# Exploring a nanobody interface on a plant C2 domain

The target is a C2 domain-containing protein from flowering plants, and the binder, a 120-residue nanobody, covers a stretch of its beta strands and the loops beside them. This surface is rich in charge, with lysines and arginines lying among glutamates and a few exposed hydrophobic side chains.

Target sequence: MPGTTYRCFSCLRVVSLVPLQLATAQGYAHRVKIEPSSLQYAILRHRRSASPTSVLQAMVPEMLGLLKVKVQRGFNLAVRDFWSSDPYVIVKMGKQKLKTRVVRRNTNPVWNEELTLSVEDPNLPVRLEVFDKDTFSLDDPMGRAEFDIRMLVEAVKMKLEGLPNGTIITTVTPCRKNCLAEVSRVYWSDGEVFQDLILRLRDVERGEVELKLRWVSTQSSRDL

Starting nanobody: EVQLVESGGGLVQPGGSLRLSCTTSTSLFSEFTMGWYRQAPGKQRELVASIFSSGRARYADSMKGRFTISRDNARNTVFLEMNNLTTEDTAVYYCNARRGPWSPDDYDYWGQGTQVTVSS

Predicted starting complex, target first:
């Protein structure tokens, strides 16, 4: 059993995009408060919509972009159901939680499923958990891992163009402080930046998961 | 356009051995993760072994330590040595290549397969 949880990524920085006092019972008082926060003041100056959705968007943390996490496959995942497992993957970042479909009776599953995260702070770790789907009890854990996306985001900031597809921009090497099982490559292809990850699962006797990351900038996101 | 050509399959008696080869035409072979999969009639294709560009090999647990994957980057070839074969190893064996996860169309490259038949 692993003793101390070895953190694969610990440089967590939460950008304080303070939720305004919109959740209080005082109605719209938060929008008129003098100097309660710079975010609230900016929201009041830019809000022309009567739509509650527009107000809620102005209250949510500022989005940097979208992270597409393709959960490709697992390898030699732990056995939890008689002779096999029914694995699925949960991916978390901040308050977001997404999961893949279940692949039944397979410890070498192929999901090839793309999950989308909204990214406010690129320094937050992305956490991954693998579970066995149980019919008669709570799902059994099959290990976990985490990774950071800073190198991916830094590569996007370079705004590279005109490179041969598959050009490697940078690499991240396995070490004790990360969950990498192999060198992770950040690469450019046809105007997009990708990163491959092979993660060794922690808190479990075995198993690896393969991911492919892609960054998507949106019109509503802040500039990098 | 990565082309993969498997060879070395055939008929072998139980307890016998075979060595499969897979050669690729691409000059980028050393960047690929190479693998062997197999598919028996009526069954799903399953992983047998893979080998990273680093040379680190992975084997599906079900192979019982009887199989060895290796690569020769100078000859753009990946091998699978199969020992102590049983009738349960009868399948079409496919070579697989992934040039890291970079591909814009997200596809693995596959060979046409080579038949391995274990029969007395």
């Amino acid at each position: 059993m692993p003793g101390t949880t070895y953190r694969c990524f610990s440089c967590l920085r939460v950008v304080s995009l303070v939720p305004l006092q919109l959740a209080t019972a005082q109605g719209y008082a938060h929008r008129v408060k003098i100097e309660p926060s710079s975010l609230q003041y900016a929201i009041l100056r830019h809000r022309r919509s009567a739509s509650p959705t527009s107000v809620l968007q102005a209250m949510v943390p500022e989005m940097l972009g979208l992270l597409k996490v393709k959960v490709q496959r697992g390898f030699n995942l732990a056995v939890r159901d008689f002779w096999s497992s029914d694995p699925y993957v949960i991916v978390k970042m901040g308050k977001q939680k997404l999961k893949t479909r279940v692949v039944r009776r397979n410890t070498n599953p192929v999901w090839n499923e793309e999950l989308t995260l909204s990214v406010e702070d690129p320094n937050l770790p992305v956490r991954l958990e693998v579970f066995d789907k149980d019919t008669f009890s709570l799902d059994d854990p099959m290990g976990r891992a985490e990774f950071d996306i800073r190198m991916l985001v830094e590569a996007v900031k370079m705004k590279l163009e005109g490179l041969p597809n598959g050009t490697i921009i940078t690499t991240v090497t396995p070490c004790r402080k990360n969950c990498l099982a192999e060198v992770s490559r950040v690469y450019w292809s046809d105007g997009e930046v990708f990163q491959d990850l092979i993660l060794r699962l922690r808190d479990v006797e075995r198993g690896e998961v393969e991911l492919k990351l892609r960054w998507v900038s949106t019109q509503s996101s802040r500039d990098l | 356009e990565v082309q993969l050509v498997e060879s070395g399959g055939g008929l072998v008696q139980p307890g016998g051995s075979l060595r499969l080869s897979c050669t690729t035409s691409t000059s980028l072979f050393s960047e690929f993760t190479m693998g062997w999969y197999r598919q028996a009639p009526g069954k799903q294709r399953e992983l047998v072994a893979s080998i990273f560009s680093s040379g680190r090999a992975r084997y599906a647990d079900s192979m019982k330590g009887r199989f060895t994957i290796s690569r020769d980057n100078a000859r753009n070839t990946v091998f699978l040595e199969m020992n102590n074969l049983t009738t349960e190893d009868t399948a079409v064996y496919y070579c697989n290549a992934r040039r890291g996860p970079w591909s814009p169309d997200d596809y693995d490259y596959w060979g046409q397969g080579t038949q391995v038949t274990v029969s007395s």

Numbering runs sequentially along each chain and follows no antibody convention. Every structure and change in binding here comes from a computer model, with nothing measured. Each mutant is built on the incumbent, the best design up to that point, and compared with it. All replacements are in the nanobody.

## 1. F52A

F52, in CDR2, rests against the target's E182 and I198. Cutting it back to alanine is computed to be highly unfavorable, and the starting design remains the incumbent.

The mutant has no reliably modelled binding position. A methyl group is probably too small to cover I198 and the hydrocarbon stem of E182.

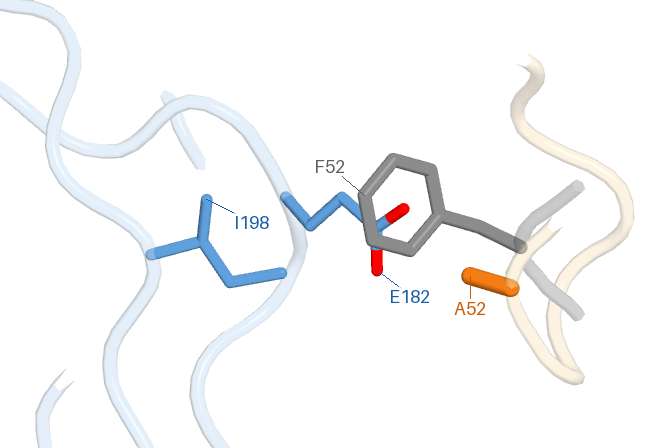
F52A beside target E182 and I198, with the old side chain in gray, the new one in orange and target residues in blue. Throughout, dashed lines are the polar contacts of just the one model drawn; the text follows the consensus of the predictions, so the two can differ.

## 2. R98Q

In CDR3, R98 forms a salt bridge with target E210 and a hydrogen bond with Q72, while lying against the similarly charged R73. Glutamine here is predicted to be neutral and is not kept.

The binder shifts, leaving Q98 without a steady partner, and its E31 gains a backbone hydrogen bond with target R185. Arginine's attraction to E210 may have been roughly cancelled by repulsion from R73.

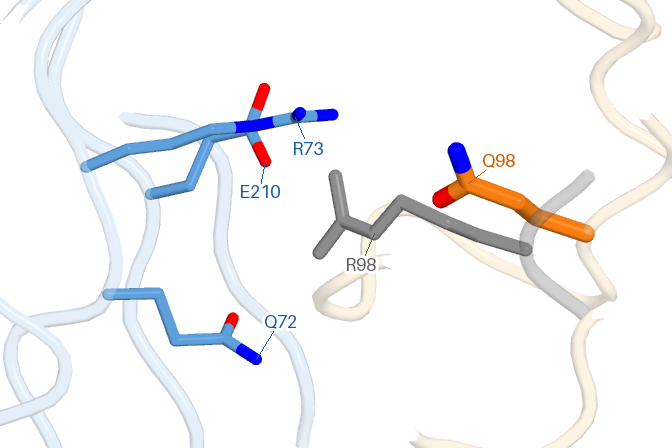
R98Q with target Q72, R73 and E210.

## 3. D106K

D106, also in CDR3, pairs with two target lysines, K70 and K212. Reversing its charge leaves predicted affinity about the same, so the incumbent stays.

K106 makes no lasting contact as the binder repositions. The lost salt bridges may have been worth little, as is common when charges are exposed to water.

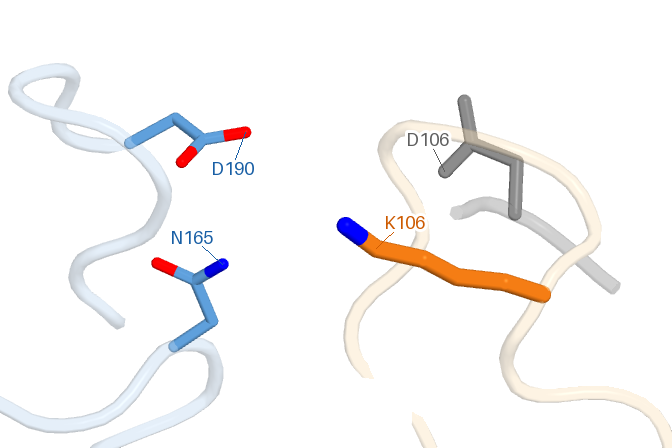
D106K with target N165 and D190, the old binder overlaid on the new pose.

## 4. R56K/R98D

The CDR2 residue R56 forms salt bridges with target E182 and E208, near the positive R200, while R98 touches Q72, R73 and E210. With both replaced, predicted affinity falls steeply, and the pair is dropped.

No dependable complex emerges. Lysine cannot reproduce arginine's broad spread of hydrogen bonds, and aspartate could repel E210, but either or both might be responsible.

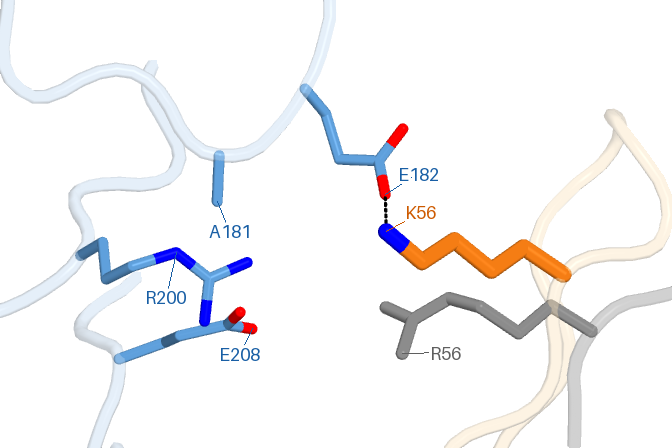
The R56K replacement with target A181, E182, R200 and E208.

## 5. R98Y/R99G

R98 sits against target Q72, R73 and E210, whereas its CDR3 neighbor R99 has no steady contact. This double replacement is predicted to be strongly beneficial and becomes the incumbent.

Y98 lies against R73 and E210 and hydrogen-bonds to the latter. G99 has no regular partner, but the binder's E31 gains a salt bridge with target R185. Tyrosine plausibly suits a spot flanked by opposite charges because it can engage both while carrying neither. Glycine may also help the loop settle, and this mutant cannot separate the two effects.

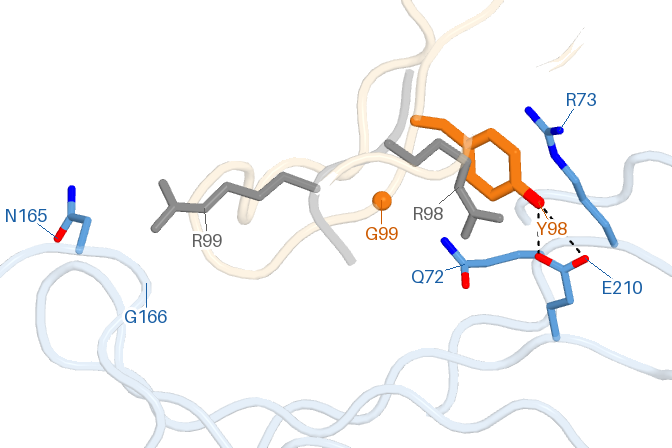
R98Y/R99G with target Q72, R73, N165, G166 and E210.

## 6. E31R

E31, in CDR1, now holds that salt bridge with target R185. Swapping it for arginine is computed to be unfavorable, so glutamate stays.

The new side chain touches target I168 and hydrogen-bonds to the backbone of G166. These contacts apparently do not make up for putting a positive charge where a negative one faced R185.

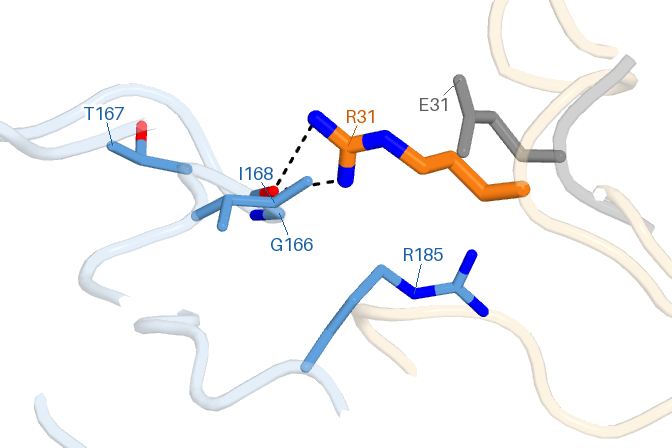
E31R with target G166, T167, I168 and R185.

## 7. R58Y/Y59F

In CDR2, R58 leans on target F75 and forms salt bridges with E208 and E210, while Y59 has a backbone hydrogen bond with N76. Predicted affinity drops sharply for this mutant, and neither replacement is retained.

The binder moves. Y58 still touches F75 and hydrogen-bonds to target N76 and N108, but F59 loses contact, and hydrogen bonds from the binder's D61 and Y98 disappear. Leaving two glutamates without their arginine is a likely cost, although Y59F may contribute.

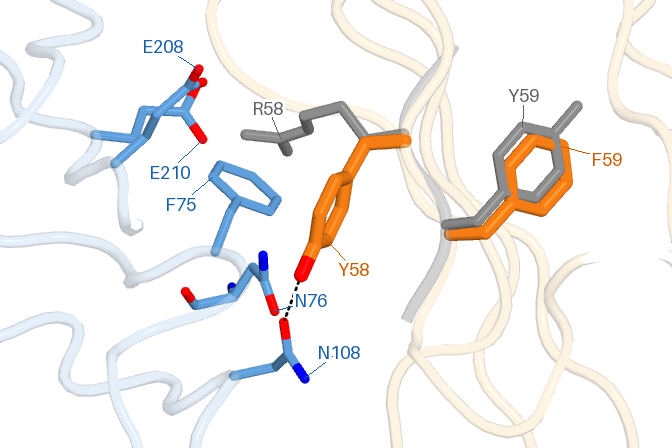
R58Y/Y59F with target F75, N76, N108, E208 and E210.

## 8. S53W

S53, in CDR2, only grazes target R185. A tryptophan in its place is predicted to be neutral, and the incumbent is unchanged.

W53 does settle against R185, a familiar pairing of aromatic ring and arginine. There seems to be room for bulk here, but little reward for it.

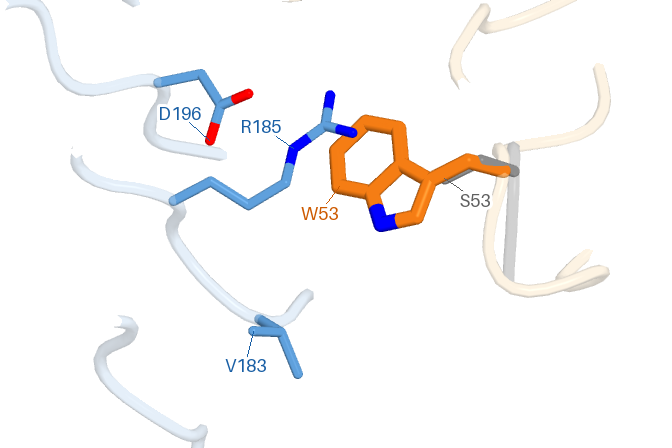
S53W with target V183, R185 and D196.

## 9. Y98Q

Y98 lies against target R73 and E210, hydrogen-bonding to the glutamate. Glutamine is computed to be very unfavorable by comparison, and tyrosine is retained.

Q98 hardly reaches either residue, and the binder's D61 loses its hydrogen bonds with target N76. Because G99 is present in both designs, this comparison shows that tyrosine itself matters, probably through the broad surface of its ring.

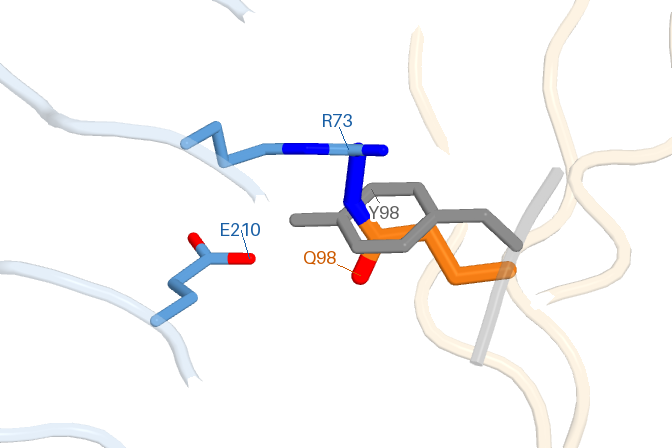
Y98Q with target R73 and E210.

## 10. Y98F

Phenylalanine keeps the ring that meets target R73 and E210 but removes the hydroxyl. Predicted affinity falls, though less than with glutamine, and Y98 stays.

F98 fits against Q72, R73 and E210 with no hydrogen bond to the last. This suggests that the ring and the hydrogen bond each supply part of the benefit.

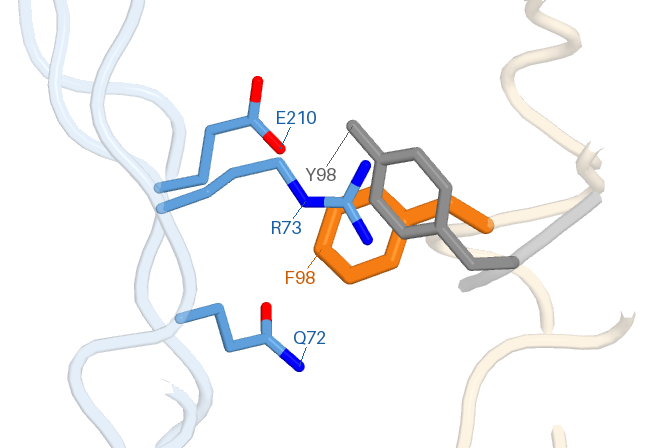
Y98F with target Q72, R73 and E210.

## 11. D106S

D106 rests against target K70 and K212, forming salt bridges with both. Serine makes no appreciable difference to predicted affinity and is not adopted.

S106 merely brushes K70. With both charge reversal and charge removal tolerated, these bridges appear dispensable.

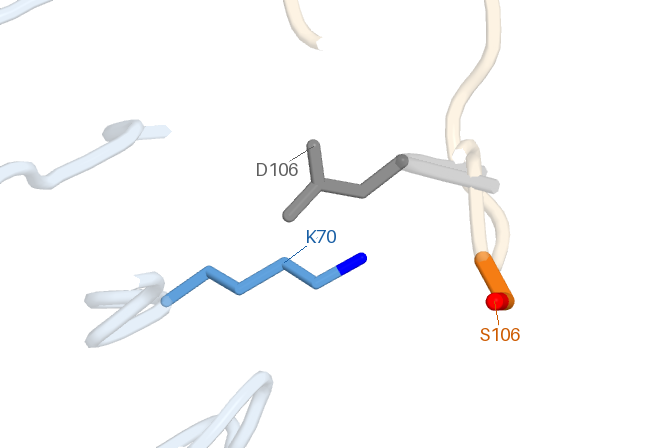
D106S with target K70, the old binder overlaid on the new pose.

## 12. W102A

In the incumbent, the CDR3 residue W102 makes only glancing contact with target N165 and G166. Alanine is predicted to be beneficial, making this mutant the new incumbent.

A102 touches the same residues just as lightly, and the bridge from binder E31 to target R185 is lost. The contacts do not explain the gain, though they suggest the tryptophan was doing little.

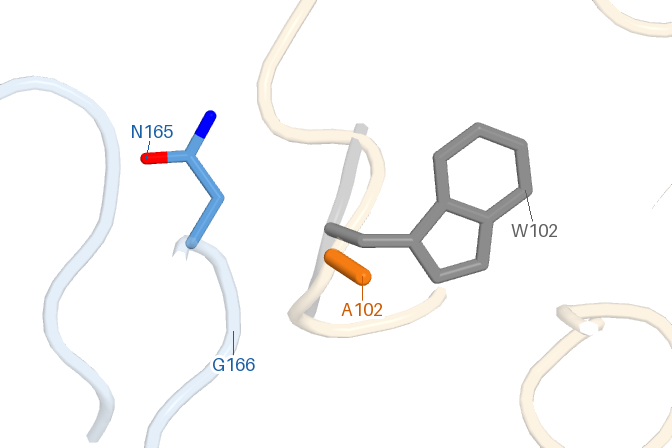
W102A with target N165 and G166.

## 13. S54W

S54, in CDR2, hydrogen-bonds to target E182. Predicted affinity holds level with tryptophan, so serine remains.

W54 also hydrogen-bonds to E182 and adds packing against it and I198. Meanwhile the binder's P101 and D106 lose packing with target I168 and K70, so gains and losses may offset each other.

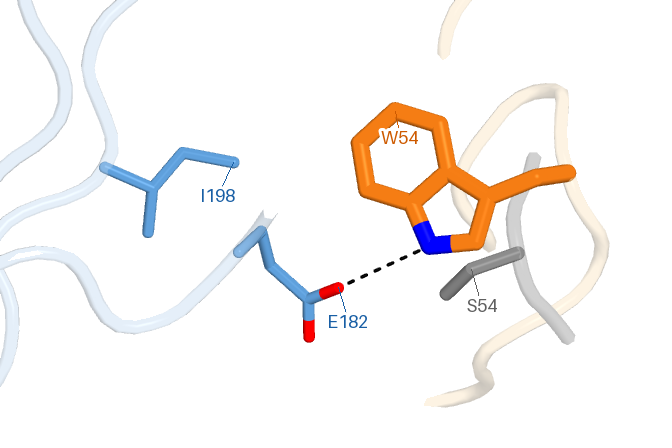
S54W with target E182 and I198.

## 14. F52L

F52 still covers target E182 and I198. With leucine, predicted affinity rises, and this mutant takes over as the incumbent.

L52 retains both contacts. Elsewhere, binder E31 regains target R185, Y37 meets V110 and D108 hydrogen-bonds to N112, while Y59 and D61 lose hydrogen bonds with N76. Leucine may provide the hydrophobic bulk that alanine lacked, in a shape that seats the binder better than a flat ring does.

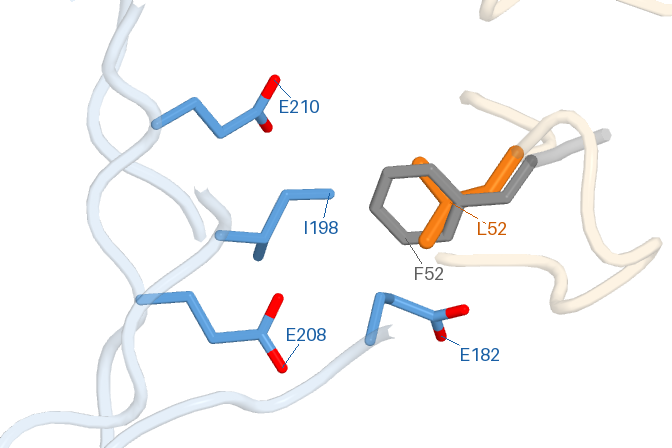
F52L with target E182, I198, E208 and E210.

## 15. Y98W

Y98 continues to press on target R73 and E210 and to hydrogen-bond with E210. Tryptophan is predicted to be neutral, which leaves tyrosine in place.

W98 keeps the R73 packing and the E210 hydrogen bond, although the binder's E31 loses its salt bridge. Like tyrosine, it combines a ring with a hydrogen-bond donor, which likely explains the tie.

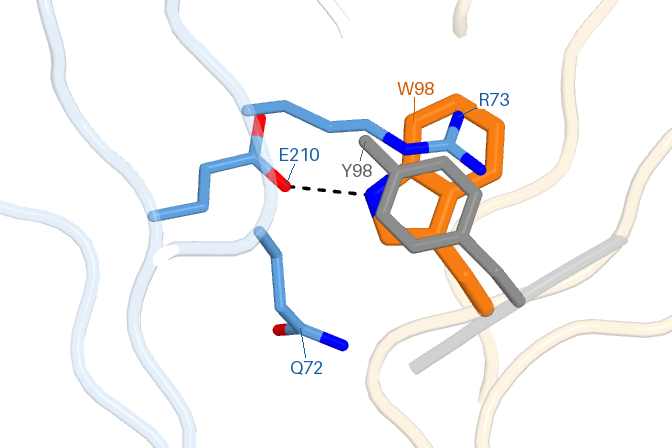
Y98W with target Q72, R73 and E210.

## 16. A102Y

A102 now has no consistent contact with the target. Introducing tyrosine has little computed effect on binding, and alanine stays.

Y102 gains a backbone hydrogen bond with target S189. Since this large residue is tolerated, size alone probably does not explain why alanine outperformed tryptophan.

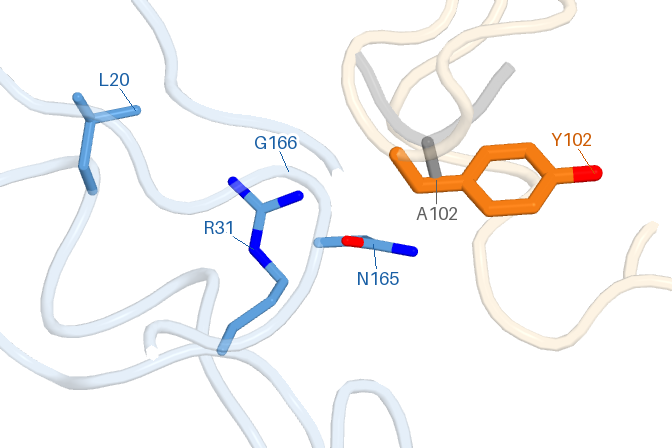
A102Y with target L20, R31, N165 and G166.

## 17. R56K/A102D

R56 bridges target E182 and E208, while A102 has no steady partner. Together the replacements are predicted to be severely deleterious, and the incumbent stands.

The model finds no convincing bound arrangement. Both mutants containing R56K behave this way, which casts suspicion on the lysine, but each also introduces an aspartate whose effect is never tested alone.

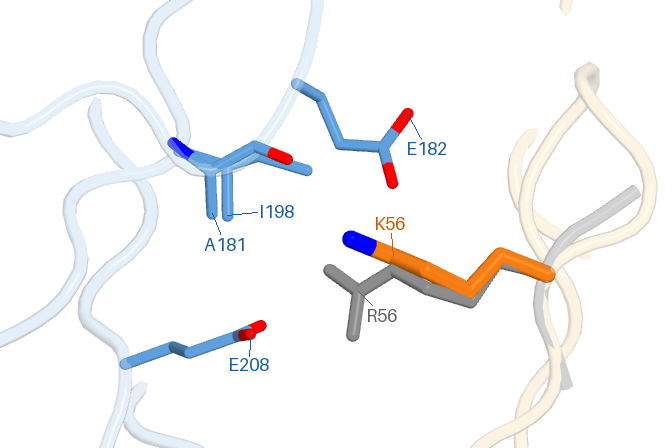
R56K with target A181, E182, I198 and E208, the mutant overlaid on the earlier design's pose.

## What this target wants

The best design overall carries F52L/R98Y/R99G/W102A. Its interface is modelled with confidence, and its predicted binding is far better than the starting nanobody's.

Final nanobody: EVQLVESGGGLVQPGGSLRLSCTTSTSLFSEFTMGWYRQAPGKQRELVASILSSGRARYADSMKGRFTISRDNARNTVFLEMNNLTTEDTAVYYCNAYGGPASPDDYDYWGQGTQVTVSS

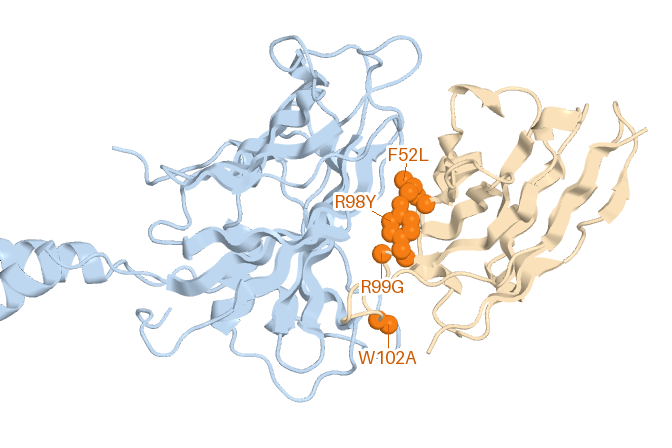
The final complex, with the target in pale blue, the binder in pale orange and side chains that differ from the start as orange spheres.

The predictions most clearly favor an aromatic hydrogen-bond donor, tyrosine or tryptophan, at binder position 98, facing target R73 and E210. At position 52 they favor a substantial hydrophobic side chain over target E182 and I198, with leucine ahead of phenylalanine.

They also support keeping the binder's R56 and R58 opposite the target's acidic E182, E208 and E210, although that evidence comes only from double mutants. Glutamate is preferred to arginine at binder position 31, near target R185, even though its salt bridge comes and goes. G99 accompanies the largest gain without being tested alone, and alanine or tyrosine serves at 102.

Extra bulk at binder positions 53 and 54 brings no predicted benefit, and the charge at 106 seems optional. The changes to avoid, by these predictions, are shrinking 52 to alanine, stripping the ring or the hydrogen-bond donor from 98, placing arginine at 31 and, more tentatively, giving up the arginines at 56 and 58.